Interviewer: The target is a cyanobacterial 2-amino-4-hydroxy-6-hydroxymethyldihydropteridine diphosphokinase, or possibly one domain of it: MNKIQCAIALGSNLGNSLNILEKTIQIFNQLSEVHLKSYSHWYKNIPFGPPQPNYLNGCAILETYLVPDKLLETLLKIERQWGRVHQERWGPRTLDLDLLLYGDLILKTDTLQIPHPRMIQRGFVLIPLAEISPDWVHPLSKKKIVQLLDEVDCSGVSLYQPN

The starting design is a 76-residue minibinder: MKFKPKKMSEEQLAELYEKLENSTDSDLRKAAELAKKRGLSVEEASAFFAMFYNMYKIGRKSAEEIFEEFLEDLKQ

Computed backbone of the complex, before any changes:
Amino acid sequence: MNKIQCAIALGSNLGNSLNILEKTIQIFNQLSEVHLKSYSHWYKNIPFGPPQPNYLNGCAILETYLVPDKLLETLLKIERQWGRVHQERWGPRTLDLDLLLYGDLILKTDTLQIPHPRMIQRGFVLIPLAEISPDWVHPLSKKKIVQLLDEVDCSGVSLYQPN
Amino acid sequence: MKFKPKKMSEEQLAELYEKLENSTDSDLRKAAELAKKRGLSVEEASAFFAMFYNMYKIGRKSAEEIFEEFLEDLKQ
């Protein structure tokens, strides 16, 4: 059977972000369509520009038989469970989920691009991903996640330590 | 009701432009370029960069797409 390993980004800066993220991991563990392999620690990311709540960011590795479009649908459904809380347009985010990598697949459609088109420049994605999958080869850049991390500015991203 | 972030000072905005223009992230450089070329006021730039930050994180939209949506919102 062709189970595919995929990498998922998670983020939140509205509400009880830690609780939201931990509950999302529990949901991944309970779904029949995916199997949670690992997830990173949570990282605090300080906003640029006007003051806003800090983001908590992390990554998870899932295995699945779902094709990319169905996997994205599953992620969006989970987002909507939390996003039904009143959320201002353009404002802080209760929960963001997105697909970063799907095995070594390269895919570009009207609705989905894999690898995620913006992941290789983002320290708040690469730091948690390198924690759990440092040797995964990004299929377009041909670089390991740990190598990509060396090329980006990660200032403002630090391990989240709840008191 | 629309999202209304706190207004930056002129000095804070100048510092933000400097930071973004020198970023390793091409989306951050492009956002700064677009805002400066359009001549956004400090109030408009404060709204744009707050919006951009929230939309930029995990989302798939380019700096150009986010900027265009911001401009459409300004017309309202």

Where do they meet?

Designer: Mostly along the target's loops. The binder's third helix lies against target Phe48, Tyr55, Trp90 and Phe124, and the loop after it reaches Asp98, His116 and Arg118. Its second helix meets target Gln121 and Arg122. All the structures and outcomes here come from prediction and scoring, not measurement.

Interviewer: Each design alters the binder and is compared with the template, the best design so far. What about isoleucine 58 to asparagine with glutamate 69 to tryptophan?

Designer: Ile58 rests against target Ala9, Leu10, Asp96 and Asp98, and Glu69 against Trp90. The design ranks worse. Asn58 keeps only Asp96, Trp69 shifts to Arg89, and two backbone hydrogen bonds to target Arg122 disappear. The fit seems looser, though either replacement could be responsible.

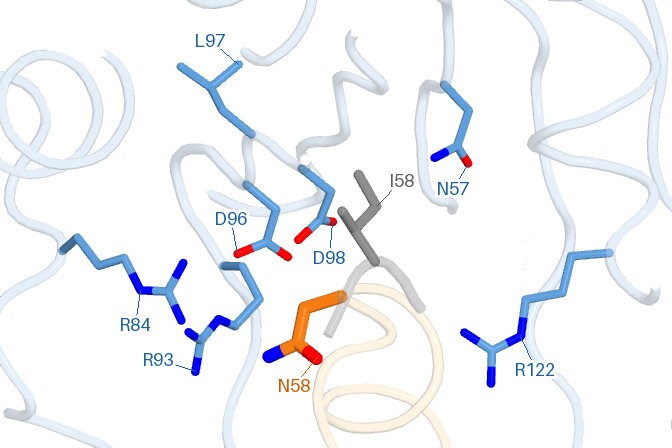
Isoleucine 58 to asparagine near target Asp96 and Asp98, with the old side chain gray, the new one orange and target residues blue. Here and below, any dashes link polar atoms that lie close in one sampled model; only those that persist from model to model count as bonds in the text.

Interviewer: And aspartate 25 to glutamate, serine 46 to arginine and alanine 50 to phenylalanine?

Designer: Asp25 touches target Gln121, Ser46 grazes Pro50, and Ala50 sits on Pro50 while its backbone bonds to Gln52. The predicted loss is large, with no reliable placement of the binder. Two bulky side chains may crowd the target's proline-rich loop.

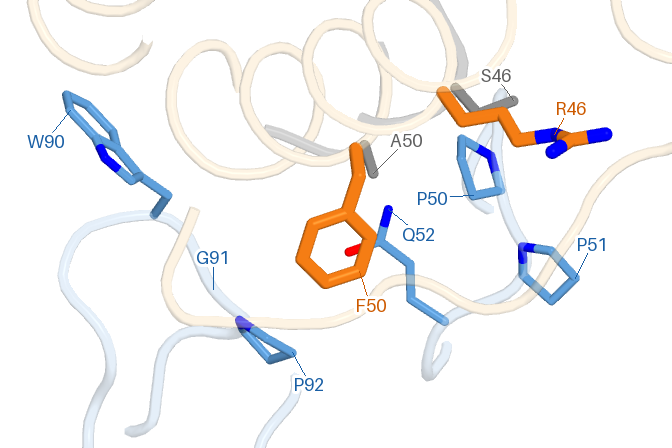
Alanine 50 to phenylalanine and serine 46 to arginine beside target Pro50 and Gln52.

Interviewer: How about phenylalanine 3 to leucine with aspartate 27 to asparagine?

Designer: Phe3 covers target Gln52, Trp90, Gly91 and Pro92, while Asp27 forms salt bridges with Arg118 and Arg122. This ranks far worse, and the binding mode becomes uncertain. Losing a broad ring and a negative charge together plausibly weakens two separate anchors.

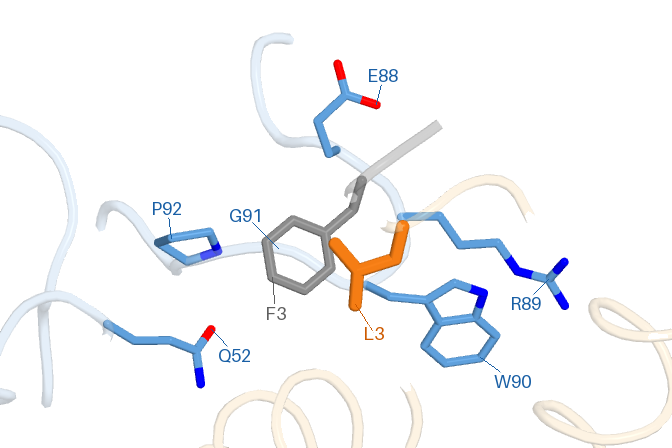
Phenylalanine 3 to leucine by target Gln52, Trp90 and Pro92.

Interviewer: What happens with aspartate 27 to glutamine and arginine 60 to leucine?

Designer: Asp27 holds those two arginines. Arg60 pairs with target Asp98, lies against His116 and Pro117, and bonds to the target's backbone. The design is far inferior by the score. Gln27 merely touches Arg118, and Leu60 settles against Leu112, Gln113 and Pro117. Both positions lose their salt bridges, which likely matters at such a charged site.

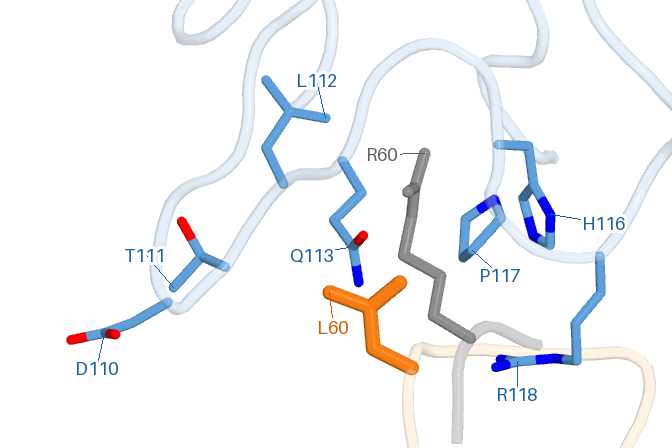
Arginine 60 to leucine near target Leu112, Gln113 and Pro117.

Interviewer: Take threonine 24 to arginine with tyrosine 56 to aspartate.

Designer: Thr24 bonds to the backbone of target Asp153, and Tyr56 nestles among Phe48, Arg122 and Phe124. The pair is predicted to be very harmful. Arg24 moves to Glu151, Asp56 forms a salt bridge with Arg122, and binder Ser26 loses its bonds to Gln121. The new charge pairing probably cannot repay the lost aromatic packing.

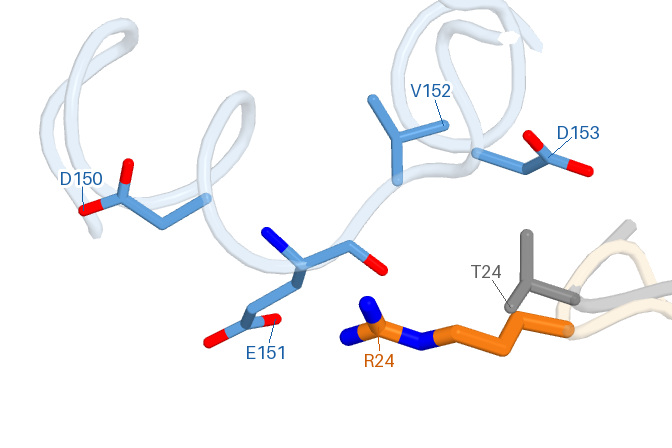
Threonine 24 to arginine beside target Glu151 and Asp153.

Interviewer: And asparagine 54 to isoleucine with serine 62 to tryptophan?

Designer: Asn54 hydrogen bonds to target Asn13 and Gln52 and to the backbone of Trp90 and Gly91. Ser62 only brushes Arg118. The design ranks far worse and has no dependable pose. Isoleucine's side chain cannot make hydrogen bonds, a likely cause, although the added tryptophan may contribute.

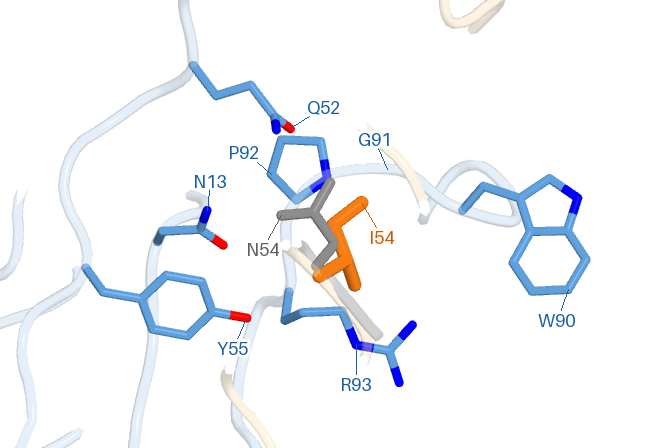
Asparagine 54 to isoleucine, overlaid on the template's pose, near target Asn13, Gln52 and Trp90.

Interviewer: What of aspartate 25 to serine, aspartate 27 to lysine and aspartate 73 to glutamate?

Designer: Asp25 meets target Gln121, Asp27 the two arginines, and Asp73 both Arg89 and Trp90. This brings a large predicted loss, and no trustworthy complex emerges. Lysine would put a positive charge beside target Arg118 and Arg122, so repulsion is a reasonable suspect.

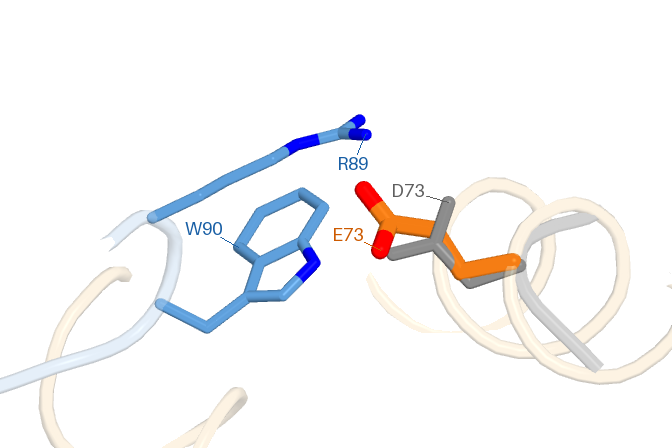
Aspartate 73 to glutamate, overlaid on the template's pose, beside target Arg89 and Trp90.

Interviewer: Consider aspartate 25 to glycine with tyrosine 53 to methionine.

Designer: Asp25 leans on target Gln121, and Tyr53 on Pro47, Phe48 and Tyr55. By the score, the result is much inferior. Gly25 hardly reaches Gln121, Met53 loses Tyr55, and the binder's N-terminal loop gives up contacts with target Pro50 and Pro92. Position 53 may need a ring, though glycine could also loosen its own loop.

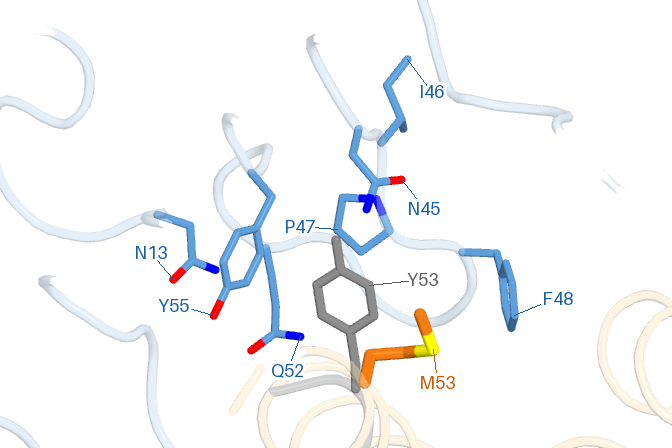
Tyrosine 53 to methionine among target Pro47, Phe48 and Tyr55.

Interviewer: How do methionine 8 to tyrosine and tyrosine 56 to tryptophan fare?

Designer: Met8 lies on target Gly49 and Pro50, and Tyr56 occupies its niche by Phe48, Arg122 and Phe124. The design ranks much worse. Both new rings keep those partners, and Tyr8 adds a bond to Gly49's backbone. However, binder Asn54 and Lys57 each lose a hydrogen bond, so the extra bulk may displace neighbors.

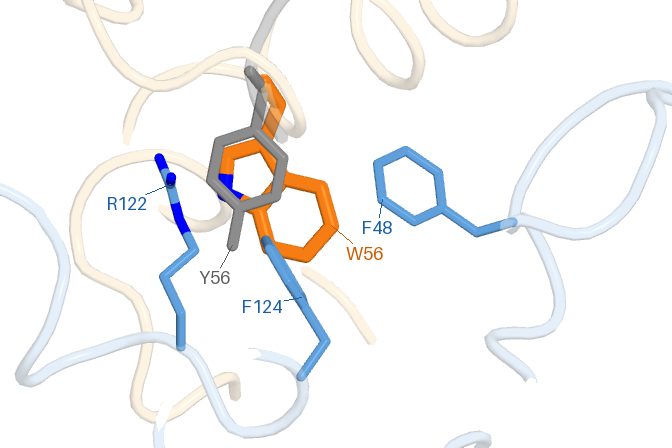
Tyrosine 56 to tryptophan among target Phe48, Arg122 and Phe124.

Interviewer: And aspartate 25 to glutamate with leucine 28 to valine?

Designer: Asp25 contacts target Gln121, and Leu28 contacts Phe48. This is predicted to be harmful. Glu25 gains a bond to Gly123's backbone, but Val28 has no stable partner and binder Tyr56 also leaves Phe48. Valine seems too short to maintain that hydrophobic cluster.

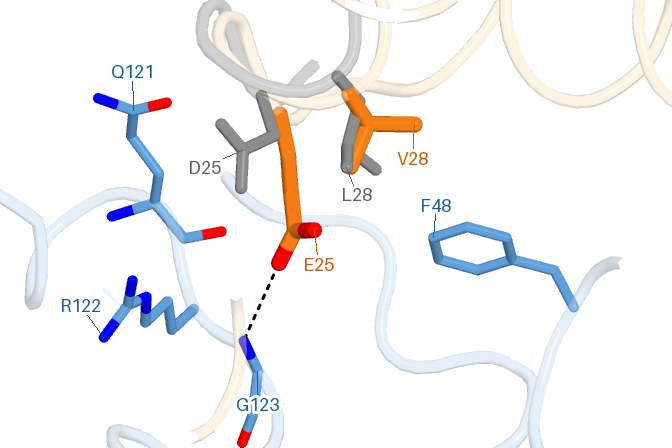
Aspartate 25 to glutamate and leucine 28 to valine near target Gln121, Gly123 and Phe48.

Interviewer: What about leucine 16 to phenylalanine with tyrosine 56 to phenylalanine?

Designer: Leu16 covers target Phe48 and Gly49, while Tyr56 meets Phe48 from its niche. The outcome is a predicted loss. Both replacements retain their partners, yet binder Phe3 and Pro5 slip off target Pro92 and Pro50. The contacts don't reveal which edit causes that.

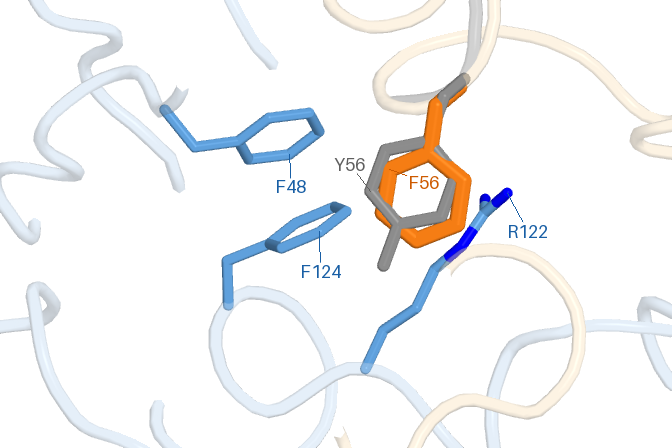
Tyrosine 56 to phenylalanine beside target Phe48, Arg122 and Phe124.

Interviewer: Suppose we take methionine 51 to leucine and arginine 60 to glutamine.

Designer: Met51 rests on target Trp90, and Arg60 makes the salt bridge to Asp98. The design ranks worse. Leu51 still touches Trp90, while Gln60 stays by Gln113, His116 and Pro117 but loses Asp98. As with leucine at 60, the missing positive charge is a likely cost.

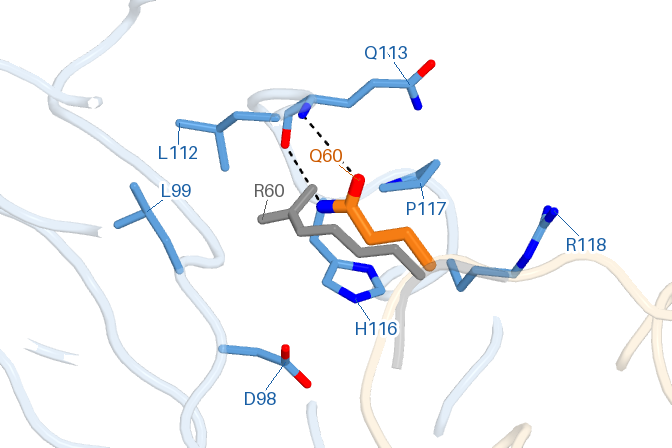
Arginine 60 to glutamine near target Asp98, Gln113 and His116.

Interviewer: And isoleucine 58 to alanine with arginine 60 to lysine?

Designer: Ile58 reaches target Ala9, Leu10, Asp96 and Asp98, and Arg60 shares Asp98. This design ranks better and becomes the template. Ala58 touches Arg93, while Lys60 bridges both Glu79 and Asp98 and bonds to Leu97's backbone. Binder Asp25 gains a salt bridge to target Arg122, though Asp27 loses its bridge to Arg118. Lysine may suit this acidic patch, perhaps helped by the room alanine leaves, but their effects cannot be separated.

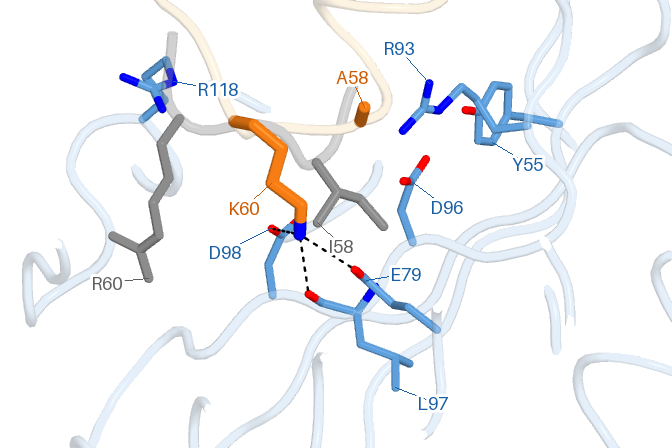
Arginine 60 to lysine and isoleucine 58 to alanine near target Glu79, Arg93 and Asp98.

Interviewer: From there, what about lysine 2 to leucine, glycine 59 to isoleucine and glutamate 69 to glutamine?

Designer: Lys2 skims target Glu88, Gly59's backbone bonds to His116 and Arg118, and Glu69 now pairs with Arg89. The set is predicted to be very harmful, leaving the binder's position unresolved. A branched side chain may not fit the glycine's turn, and glutamine also removes a charge.

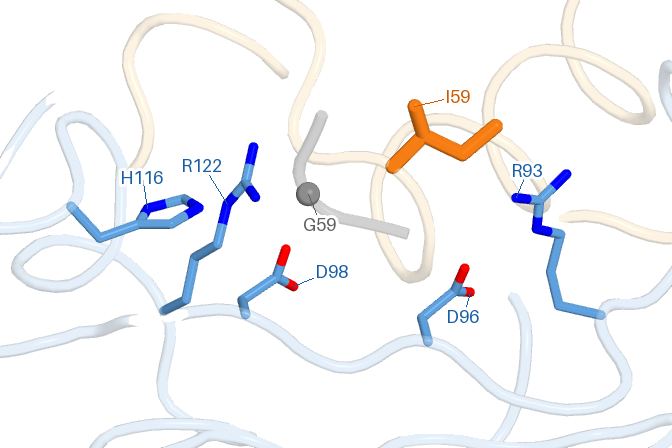
Glycine 59 to isoleucine, overlaid on the template's pose, near target Asp98, His116 and Arg122.

Interviewer: How about serine 26 to glycine with tyrosine 56 to phenylalanine?

Designer: Ser26 bonds to target Gln121 through both side chain and backbone, and Tyr56 retains its usual neighbors. The design is inferior by the score. Gly26 keeps just the backbone bond, Phe56 preserves the packing, and binder Lys57 loses a bond to target Asn57. Either missing hydroxyl could matter, though only serine's has an evident partner.

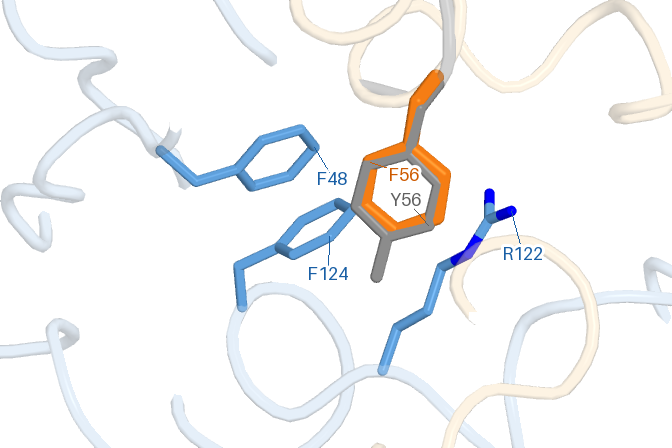
Tyrosine 56 to phenylalanine within target Phe48, Arg122 and Phe124.

Interviewer: And alanine 50 to glycine, tyrosine 53 to histidine and lysine 57 to methionine?

Designer: Ala50 touches target Pro50 and Gln52, and Tyr53 meets Pro47, Phe48 and Tyr55. Lys57 lies along Asn45, Tyr55 and Phe124 and bonds to Asn57. Together they give a predicted gain, and all three enter the template. Gly50 keeps the bond to Gln52 but leaves Pro50, and His53 keeps all three partners. Met57 retains the packing without the hydrogen bond. An uncharged chain may suit those aromatic surroundings, though no replacement earns the credit alone.

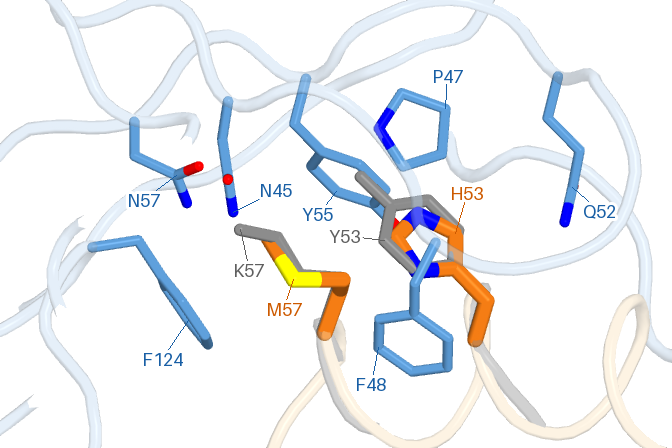
Tyrosine 53 to histidine and lysine 57 to methionine near target Phe48, Tyr55 and Phe124.

Interviewer: What follows from aspartate 27 to glycine with tyrosine 56 to phenylalanine?

Designer: Asp27 touches target Arg118 and pairs with Arg122, while Tyr56 sits among Phe48, Arg122 and Phe124. This ranks far worse. Gly27 loses both arginines, Phe56 leaves the phenylalanines for Arg118, and binder Asp25 loses its salt bridge. Phe56 stayed put in other designs, so losing the aspartate may be what unsettles this region.

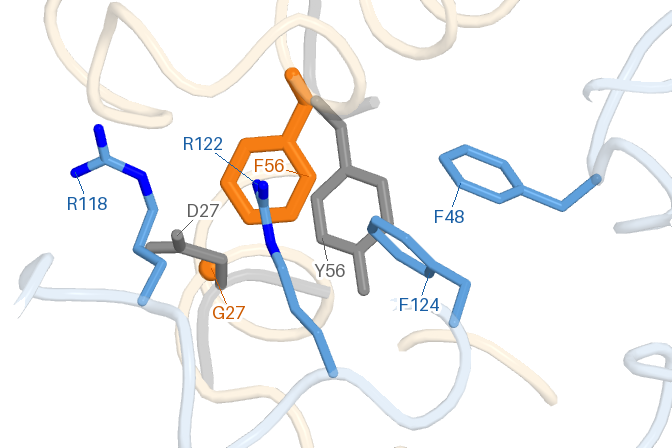
Tyrosine 56 to phenylalanine and aspartate 27 to glycine near target Phe48, Arg118 and Arg122.

Interviewer: Take alanine 47 to methionine with methionine 51 to alanine.

Designer: Ala47 has no consistent target contact, and Met51 lies on target Trp90. The design is superior by the score, so both are carried forward. Met47 also stays clear of the target, and Ala51 still touches Trp90. The contacts don't explain the gain.

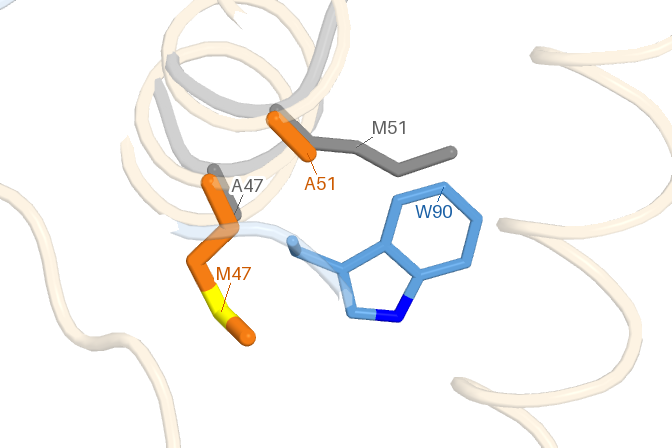
Methionine 51 to alanine and alanine 47 to methionine, with target Trp90.

Interviewer: And lysine 2 to glycine, leucine 20 to isoleucine and leucine 28 to isoleucine?

Designer: Lys2 is at the fringe of target Glu88, and both leucines press on Phe48. The design ranks worse. Those contacts persist, but binder Phe3 loses a backbone bond to target Glu88, and Ala58 loses Asp96. Glycine may loosen the terminus, or branching near the backbone may disturb the helices.

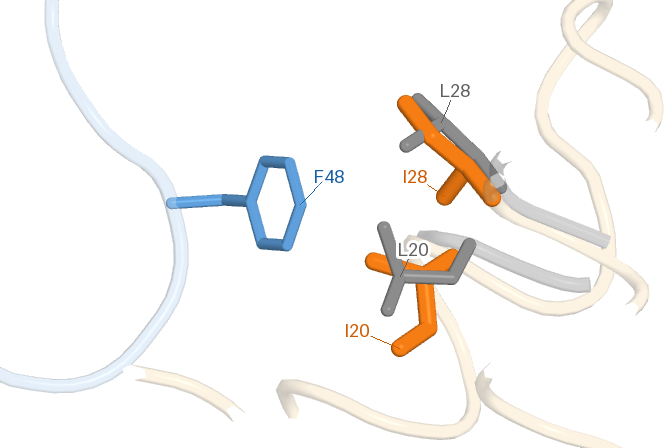
Leucine 28 to isoleucine and leucine 20 to isoleucine around target Phe48.

Interviewer: Which design comes out best overall?

Designer: The template carrying Met47, Gly50, Ala51, His53, Met57, Ala58 and Lys60. It ranks far better than the start, and its interface is predicted with confidence: MKFKPKKMSEEQLAELYEKLENSTDSDLRKAAELAKKRGLSVEEASMFFGAFHNMYMAGKKSAEEIFEEFLEDLKQ

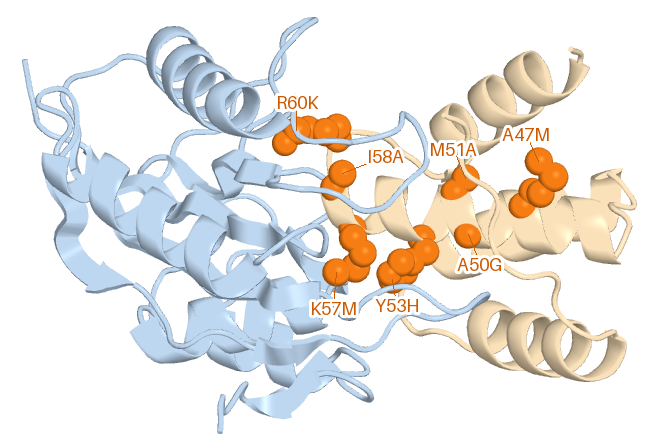
The whole final complex, with the target pale blue, the binder pale orange and side chains that differ from the start as orange spheres.

Interviewer: So what does this target want from a binder?

Designer: Since the replacements come in groups, the lessons are inferences. The predictions favor a hydrophobic cluster around target Phe48, with binder leucines at 16, 20 and 28, Phe52, a ring at 53 and tyrosine at 56. Met57 extends it toward target Tyr55 and Phe124, while binder Phe3 covers the Trp90 loop.

They also favor matched charges: binder Asp25 and Asp27 facing target Arg122, Glu69 and Asp73 facing Arg89, and Lys60 between Glu79 and Asp98. Binder Ser26 and Asn54 supply hydrogen bonds, and small residues suit positions 50, 51, 58 and 59.

The predictions argue against removing the charge at binder position 27 or 60, adding bulk at 50 or 59, putting a hydrophobic residue at 54, or trading the packing around target Phe48 for an extra polar contact.